# Nanobody variants against a methylated-DNA-[protein]-cysteine S-methyltransferase DNA binding domain-containing protein

The target is a methylated-DNA-[protein]-cysteine S-methyltransferase DNA binding domain-containing protein from Bacteroidota.

Target sequence: MSKKKTWREKLNEFKEKTHVITPEWEEKLGKGKILIPKALDIERLINNTEKGELLTNDIIREILAKEKKVKVTAAIPTGIYLKIIALAAEEERPIQKDNITPYWRVLKPDGSINIKYPGGAEIQMALLESEGHSIEHGQGKRPPKIISFENKLKTNF

Starting nanobody: EVKLVESGGGLVQPGGSLRLSCAASGFTFSLFDMAWYRQTPGKQRDLVADILDPSLIDYGDSVKGRFTISRDNTKNTVYLQMNSLKPEDTAVYYCTAASIFSTSDDREPASWGQGTQVTVSS

A model of the two together, with the target as the first chain:
């Protein structure tokens, strides 16, 4: 049987797909197609950021929908691919050091850190602070958030 | 109406195995991300595994290598094969579903089953 693949190998295998939006969802989403994006296209957008810039899941989805001329990019697959990109980046850190995909720059739409990334919230917070961001530390169920994150969003690609 | 029914839980000794099943109805199964979560009393529900298709699977760190999620779209069923069970795997296991058309950036289940108890003890 096949041996266990690295996260980088898995990322290279993912292909984009589209589906016609079903009538059940047209009222909420509109008519058209939904994109399940290629994970490498997400990684490309992340790698086009510079220190001090941020992205959100929503911005990535909007950019890819525009690039691919579809109505919407699927949220759940995008979130899964972001986690896999983070896993691949951390797997590569021993060799590439600080020259890894800067996945920590991708926040939830409300500016919260994505605590499901590998390395945990504390490592992600330290990376963001080293890039000049101020963090409101969460308590209980609230994840940490980047203060004034809206001013740092990269929307031009 | 989305309906999810879990089965296959029970009492097992450490090192043993169980296979959970979740029968789904009321939606187009192939267009949903299916998952297993688990919960111990007083704690938050934790992701165990999710699957959109055979190439897009995610596991919680504590179960990676021991548990396998799979789905059969012809039977509208998702499975969780649990091997090398440990006492810390004791929990209520929930099946969940989330549509690929969801507008949430986070994975948020649209529907939950009632759960099946797994107990690992001597």
């Amino acid at each position: 049987m096949s041996k266990k693949k690295t996260w980088r190998e898995k990322l290279n295998e993912f292909k984009e797909k589209t589906h016609v939006i079903t009538p059940e969802w047209e009222e909420k989403l509109g008519k058209g197609k939904i994109l399940i994006p290629k994970a490498l296209d997400i990684e490309r957008l992340i790698n086009n950021t510079e220190k001090g810039e941020l992205l959100t899941n929503d911005i990535i989805r909007e950019i890819l929908a525009k690039e691919k001329k579809v109505k919407v990019t699927a949220a759940i697959p995008t979130g899964i691919y972001l986690k896999i990109i983070a896993l691949a980046a951390e797997e590569e850190r021993p060799i590439q050091k600080d020259n890894i995909t800067p996945y920590w720059r991708v926040l939830k739409p409300d500016g919260s850190i994505n605590i499901k990334y590998p390395g945990g919230a504390e490592i992600q917070m330290a990376l963001l602070e080293s890039e000049g961001h101020s963090i409101e530390h969460g308590q209980g169920k609230r994840p940490p958030k980047i203060i004034s994150f809206e001013n740092k969003l990269k929307t031009n690609f | 109406e989305v309906k999810l029914v879990e089965s296959g839980g029970g009492l097992v000794q450490p090192g043993g195995s169980l296979r959970l099943s979740c029968a789904a109805s009321g939606f187009t199964f192939s267009l949903f991300d299916m998952a297993w979560y688990r919960q111990t009393p007083g704690k938050q529900r934790d992701l165990v595994a999710d699957i959109l298709d055979p190439s897009l699977i995610d596991y919680g760190d504590s179960v990676k290598g021991r548990f396998t999620i799979s789905r059969d779209n012809t039977k509208n069923t998702v499975y969780l094969q649990m091997n090398s069970l440990k006492p810390e795997d004791t929990a209520v296991y929930y099946c969940t579903a989330a549509s690929i058309f969801s507008t949430s950036d986070d994975r948020e289940p649209a529907s939950w089953g009632q759960g099946t108890q797994v107990t690992v003890s001597s």

All structures and effects described here are computed rather than measured, with each effect judged from a predicted model of the interface.

## CDR3 and the target's nonpolar side chains

The first design carries Ala98Val in the binder's CDR3 (numbering is sequential along each chain), where alanine only grazes target Ile76. Predicted affinity is essentially unchanged. Valine packs against Ile76, and binder Asp105 gains contacts with target Asn57 and Ala75, but these bring no clear benefit and the change is not kept.

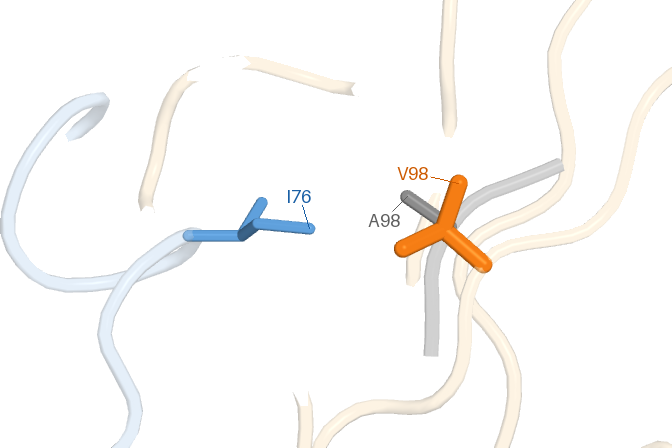
Ala98Val beside target Ile76, with the old side chain in gray, the new one in orange and the target in blue. Each close-up shows one of several predicted models, with close polar atoms joined by dashes; the text goes by what most predictions agree on, which may be fewer bonds.

Phe101Tyr adds a hydroxyl to a CDR3 ring that sits among target Ile21, Thr22, Trp25, Leu29 and Ile34. The result is a predicted loss against the starting design. Tyrosine keeps these neighbors and forms hydrogen bonds to the backbone of target Val20 and Thr22. Those bonds may not repay the cost of taking a hydroxyl out of water and into a largely nonpolar pocket.

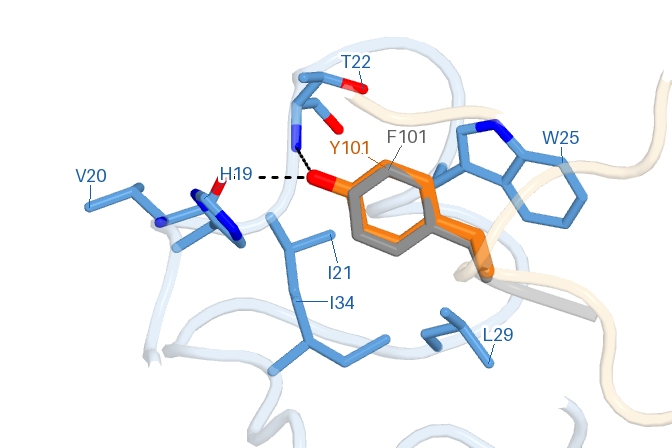
Phe101Tyr among target Val20, Ile21, Thr22, Trp25, Leu29 and Ile34.

Arg107Pro replaces a CDR3 residue that has no consistent contact with the target. Predicted affinity is higher, and this becomes the best design so far. Proline rests against target Ile76. Elsewhere, binder Ser55 meets target Phe14, while binder Asp105 and the backbone of binder Thr103 form hydrogen bonds to target Asn57 and Arg61, respectively. Proline restricts backbone motion, so it may steady the loop as well as add nonpolar contact.

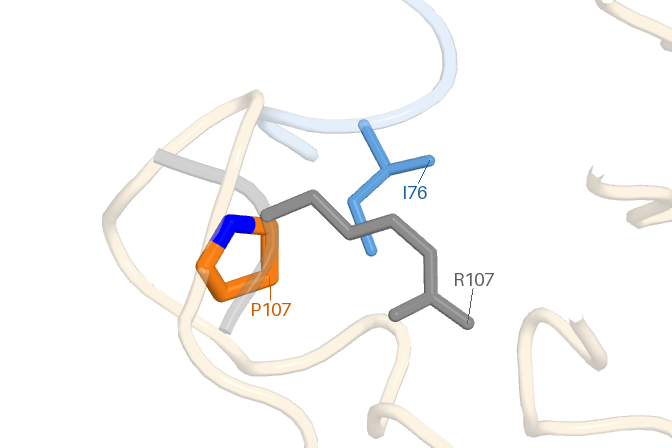
Arg107Pro near target Ile76, with the earlier binder superimposed on the new pose.

## Packing by CDR2 and CDR3

With Pro107 in place, Leu56Ile alters a CDR2 residue lying against target Ile80 and Tyr81. It gives a predicted gain and is carried forward. Isoleucine retains these contacts and also reaches target Phe14. Because leucine and isoleucine are the same size, the different branching probably fits this hydrophobic patch better.

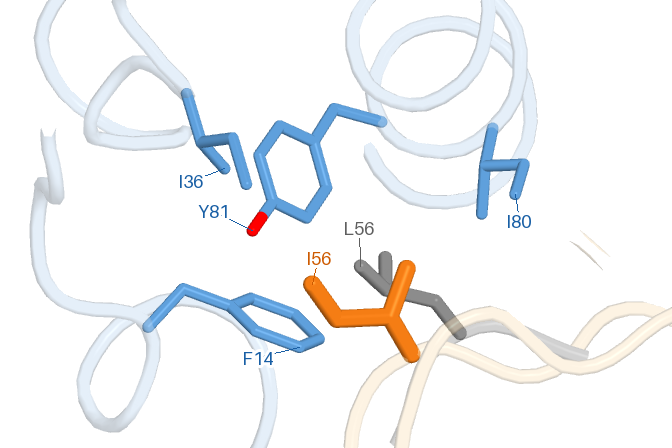
Leu56Ile with target Phe14, Ile36, Ile80 and Tyr81.

In CDR3, Thr103Leu replaces a residue whose backbone forms a hydrogen bond to target Arg61. Predicted affinity stays level with the best design so far, and threonine is retained. Leucine packs against target Lys28 and Leu29 but the backbone bond is gone, which suggests a roughly even trade.

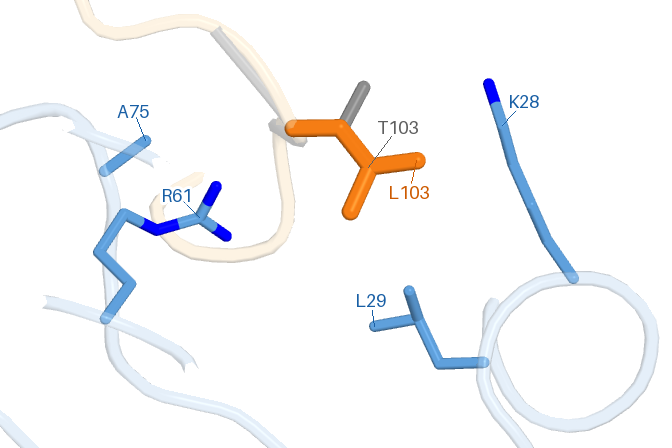
Thr103Leu with target Lys28, Leu29, Arg61 and Ala75.

Phe101Ile substitutes a branched aliphatic side chain for the ring held by target Ile21, Thr22, Trp25, Leu29 and Ile34. A large predicted loss follows. The binder can no longer be placed reliably, so its new contacts are unknown. Hydrophobicity alone seems insufficient, and the pocket probably needs the size and flat shape of the ring.

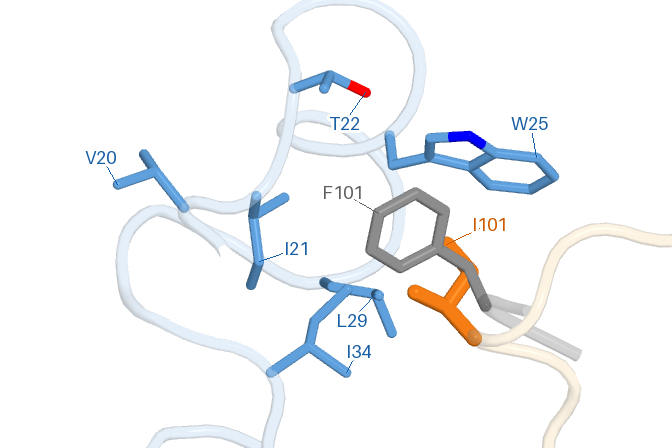
Phe101Ile with target Ile21, Thr22, Trp25, Leu29 and Ile34.

Ala98Val is next made in the binder carrying Ile56 and Pro107, where alanine still only brushes target Ile76. Predicted affinity is lower than for the best design so far. Valine again packs against Ile76, but binder Pro107 now does too. Crowding there could explain why a previously neutral change carries a cost, although the contacts do not establish this.

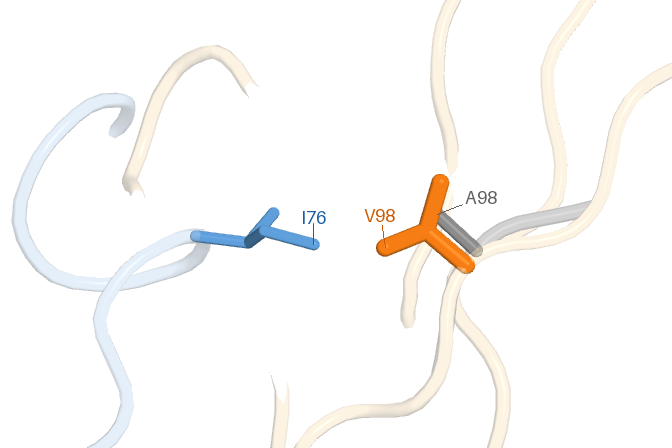
Ala98Val next to target Ile76.

Ser55Asp puts a negative charge on a CDR2 residue that makes glancing contact with target Lys10 and Phe14. This design has higher predicted affinity and becomes the best so far. Aspartate packs more fully against Phe14, which may account for the gain. Attraction to Lys10 is also plausible, but no salt bridge appears in the model.

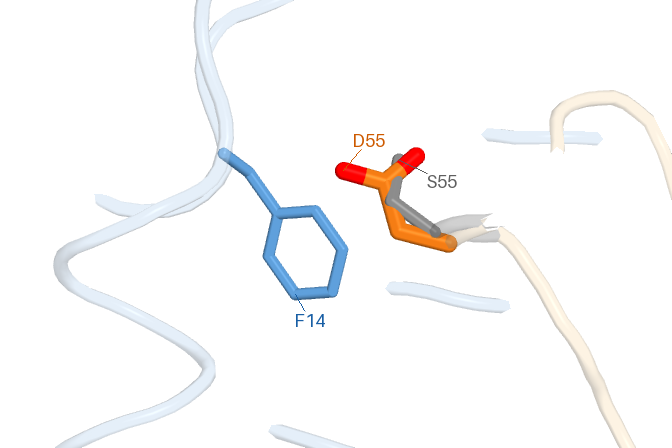
Ser55Asp beside target Phe14.

## CDR1 and the polar stretch of CDR3

On the design with Asp55, Ile56 and Pro107, Leu31Phe enlarges the CDR1 residue that leans on target His19. The outcome is a predicted loss. Phenylalanine still touches His19 and extends to target Thr22, so lost contact is not the explanation. A rigid ring may simply fit this surface less well than leucine.

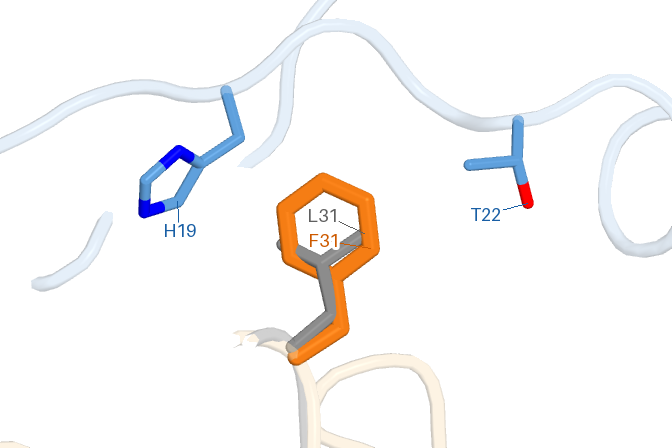
Leu31Phe with target His19 and Thr22.

Asp105Glu lengthens an acidic CDR3 side chain that forms a hydrogen bond to target Asn57, lies against target Ala75 and Gly79, and makes a salt bridge with target Lys108. There is no appreciable shift in predicted affinity, so aspartate stays. Glutamate keeps the hydrogen bond and packing, adds packing against Asn57 and loses the salt bridge. These differences may cancel.

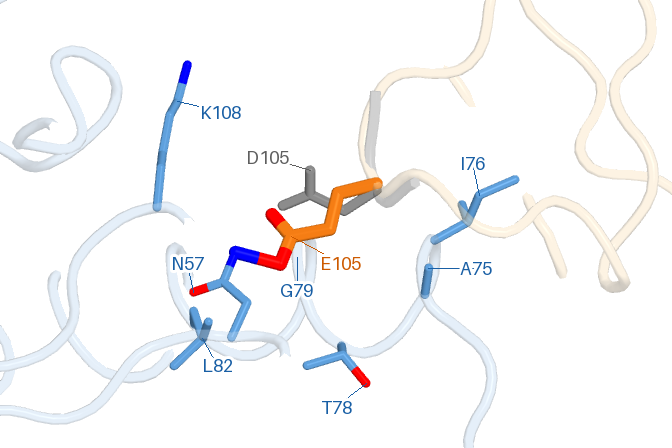
Asp105Glu with target Asn57, Ala75, Gly79 and Lys108.

Ser104Ala removes the hydroxyl from a CDR3 residue in marginal contact with target Ala75 and Ile76. Predicted affinity is lower. Alanine only skims Ala75, and the larger difference is at binder Asp105, which gives up its hydrogen bond to target Asn57 and its packing against target Ala75 and Gly79. It instead lies against target Asn57 and Pro109 and forms a salt bridge with target Arg61. Serine may therefore matter by shaping the loop.

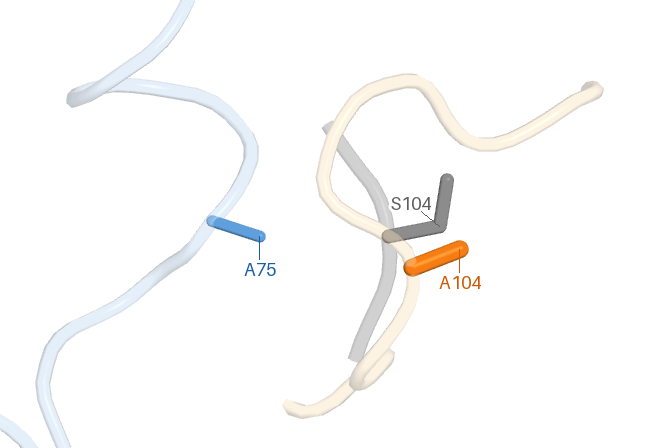
Ser104Ala beside target Ala75.

Thr103Trp places a large aromatic side chain where the binder's backbone bonds to target Arg61. Relative to the best design so far, this is a predicted loss. Tryptophan preserves the bond and packs against target Lys28 and Leu29, so the contacts do not explain the result. Since leucine is tolerated against the same residues, the greater bulk may be responsible.

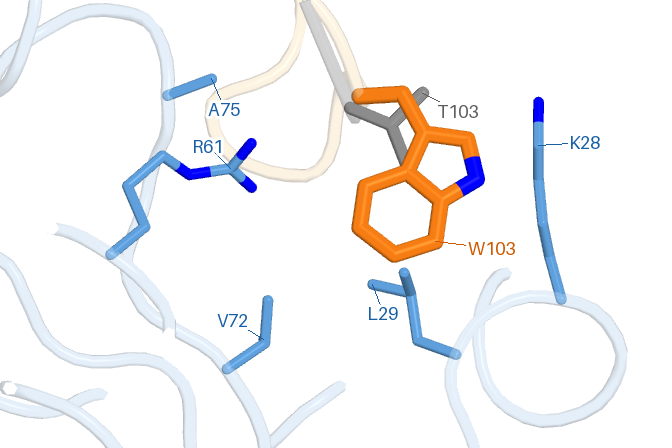
Thr103Trp with target Lys28, Leu29, Arg61, Val72 and Ala75.

## Contacts with target Trp25, Lys83 and His19

Ser99Tyr changes a small CDR3 residue that sits against target Trp25. Predicted affinity is far lower. Tyrosine remains on Trp25 and adds a hydrogen bond to target Glu24, neither of which accounts for the loss. One possibility is that there is too little room for a ring beside Trp25, which also lines the pocket for binder Phe101.

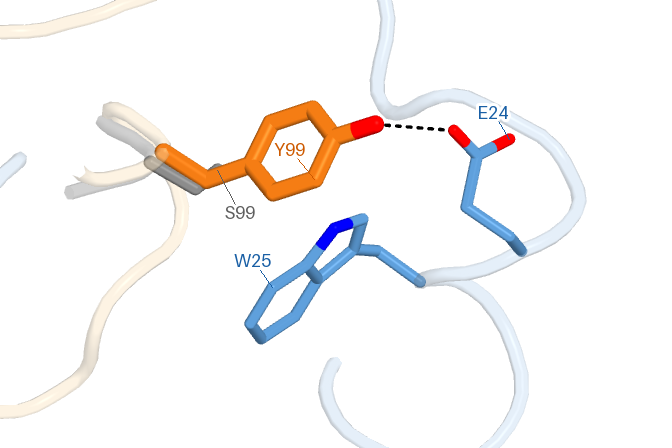
Ser99Tyr with target Glu24 and Trp25.

Asp58Met replaces a CDR2 carboxylate that packs against target Ile80 and Lys83 and forms a salt bridge with the lysine. The design shows a predicted loss. Methionine contacts target Trp7, Ile80 and Ile84, but the salt bridge disappears, as does the backbone hydrogen bond from binder Tyr59 to Lys83. The added nonpolar contact apparently cannot replace this polar anchoring.

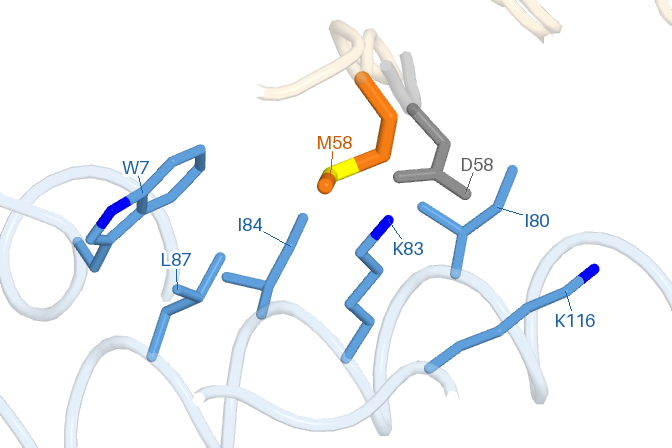
Asp58Met with target Trp7, Ile80, Lys83 and Ile84.

Leu31His brings a polar ring to the CDR1 position that touches target His19. Predicted affinity comes out lower. Histidine keeps that contact, while in CDR3 binder Asp105 leaves target Asn57, Ala75 and Gly79 for target Arg61 and Pro109, and binder Asp106 pairs with target Lys108. How this rearrangement relates to the change is unclear. Together with the phenylalanine result, the loss suggests that position 31 suits leucine better than a ring.

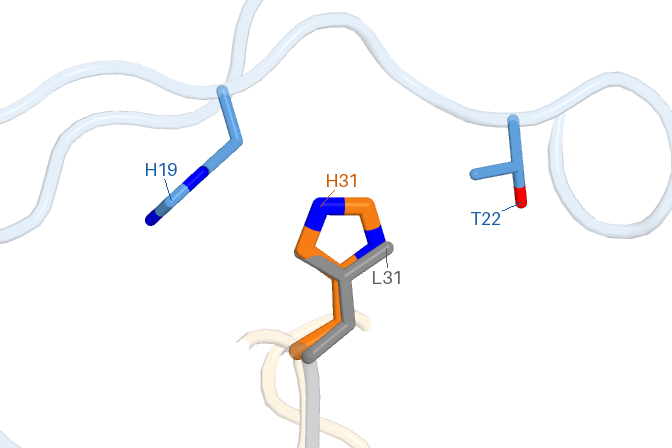
Leu31His with target His19 and Thr22.

Ser99Trp puts an indole in place of the serine adjoining target Trp25. The predicted loss is large, and the model finds no dependable arrangement of the complex. As with tyrosine, the likely cause is too much bulk for the available space.

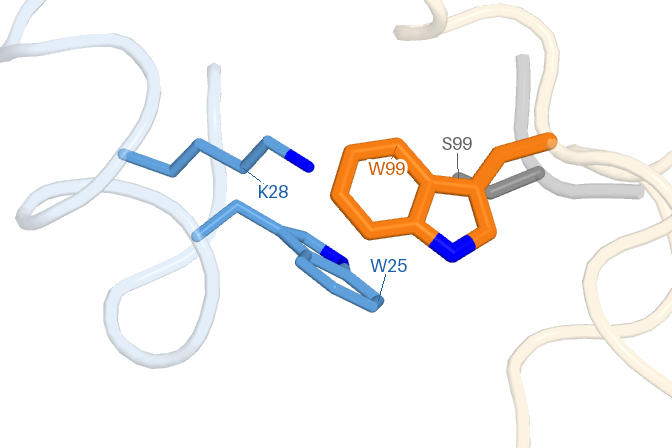
Ser99Trp with target Trp25 and Lys28.

## The interface as a whole

The best design overall carries Ser55Asp + Leu56Ile + Arg107Pro. Its predicted affinity is far higher than that of the starting nanobody, and its interface is modelled with confidence.

Final sequence: EVKLVESGGGLVQPGGSLRLSCAASGFTFSLFDMAWYRQTPGKQRDLVADILDPDIIDYGDSVKGRFTISRDNTKNTVYLQMNSLKPEDTAVYYCTAASIFSTSDDPEPASWGQGTQVTVSS

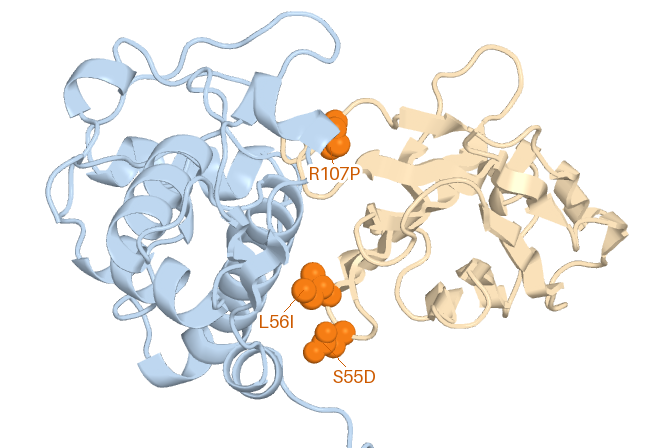
The final complex, with the target in pale blue, the binder in pale orange and the side chains that differ from the start as orange spheres.

The predictions favor a binder whose nonpolar side chains match the target in shape. Phenylalanine at binder position 101 fills the pocket around target Trp25, and a small residue such as serine is preferred nearby at 99. Isoleucine at 56 covers target Phe14, Ile80 and Tyr81, with aspartate at 55 also against Phe14. Proline at 107 meets target Ile76, best accompanied by alanine at 98, and leucine at 31 rests on target His19.

Among the polar positions, the predictions favor aspartate at 58 to pair with target Lys83, either acidic residue at 105 to bond with target Asn57, and serine at 104, probably to support the loop. Position 103 accepts threonine or leucine. Binder Asp53 also forms a salt bridge with target Lys17, although no variant tests its importance.

The predictions most strongly disfavor large aromatic residues at 99 and replacing the ring at 101 with isoleucine. They also disfavor a hydroxyl on that ring, rings at 31, tryptophan at 103 and trading the charge at 58 for nonpolar contact. Several of these changes add contacts while lowering predicted affinity, so fit appears to matter more here than how much of the target a side chain touches.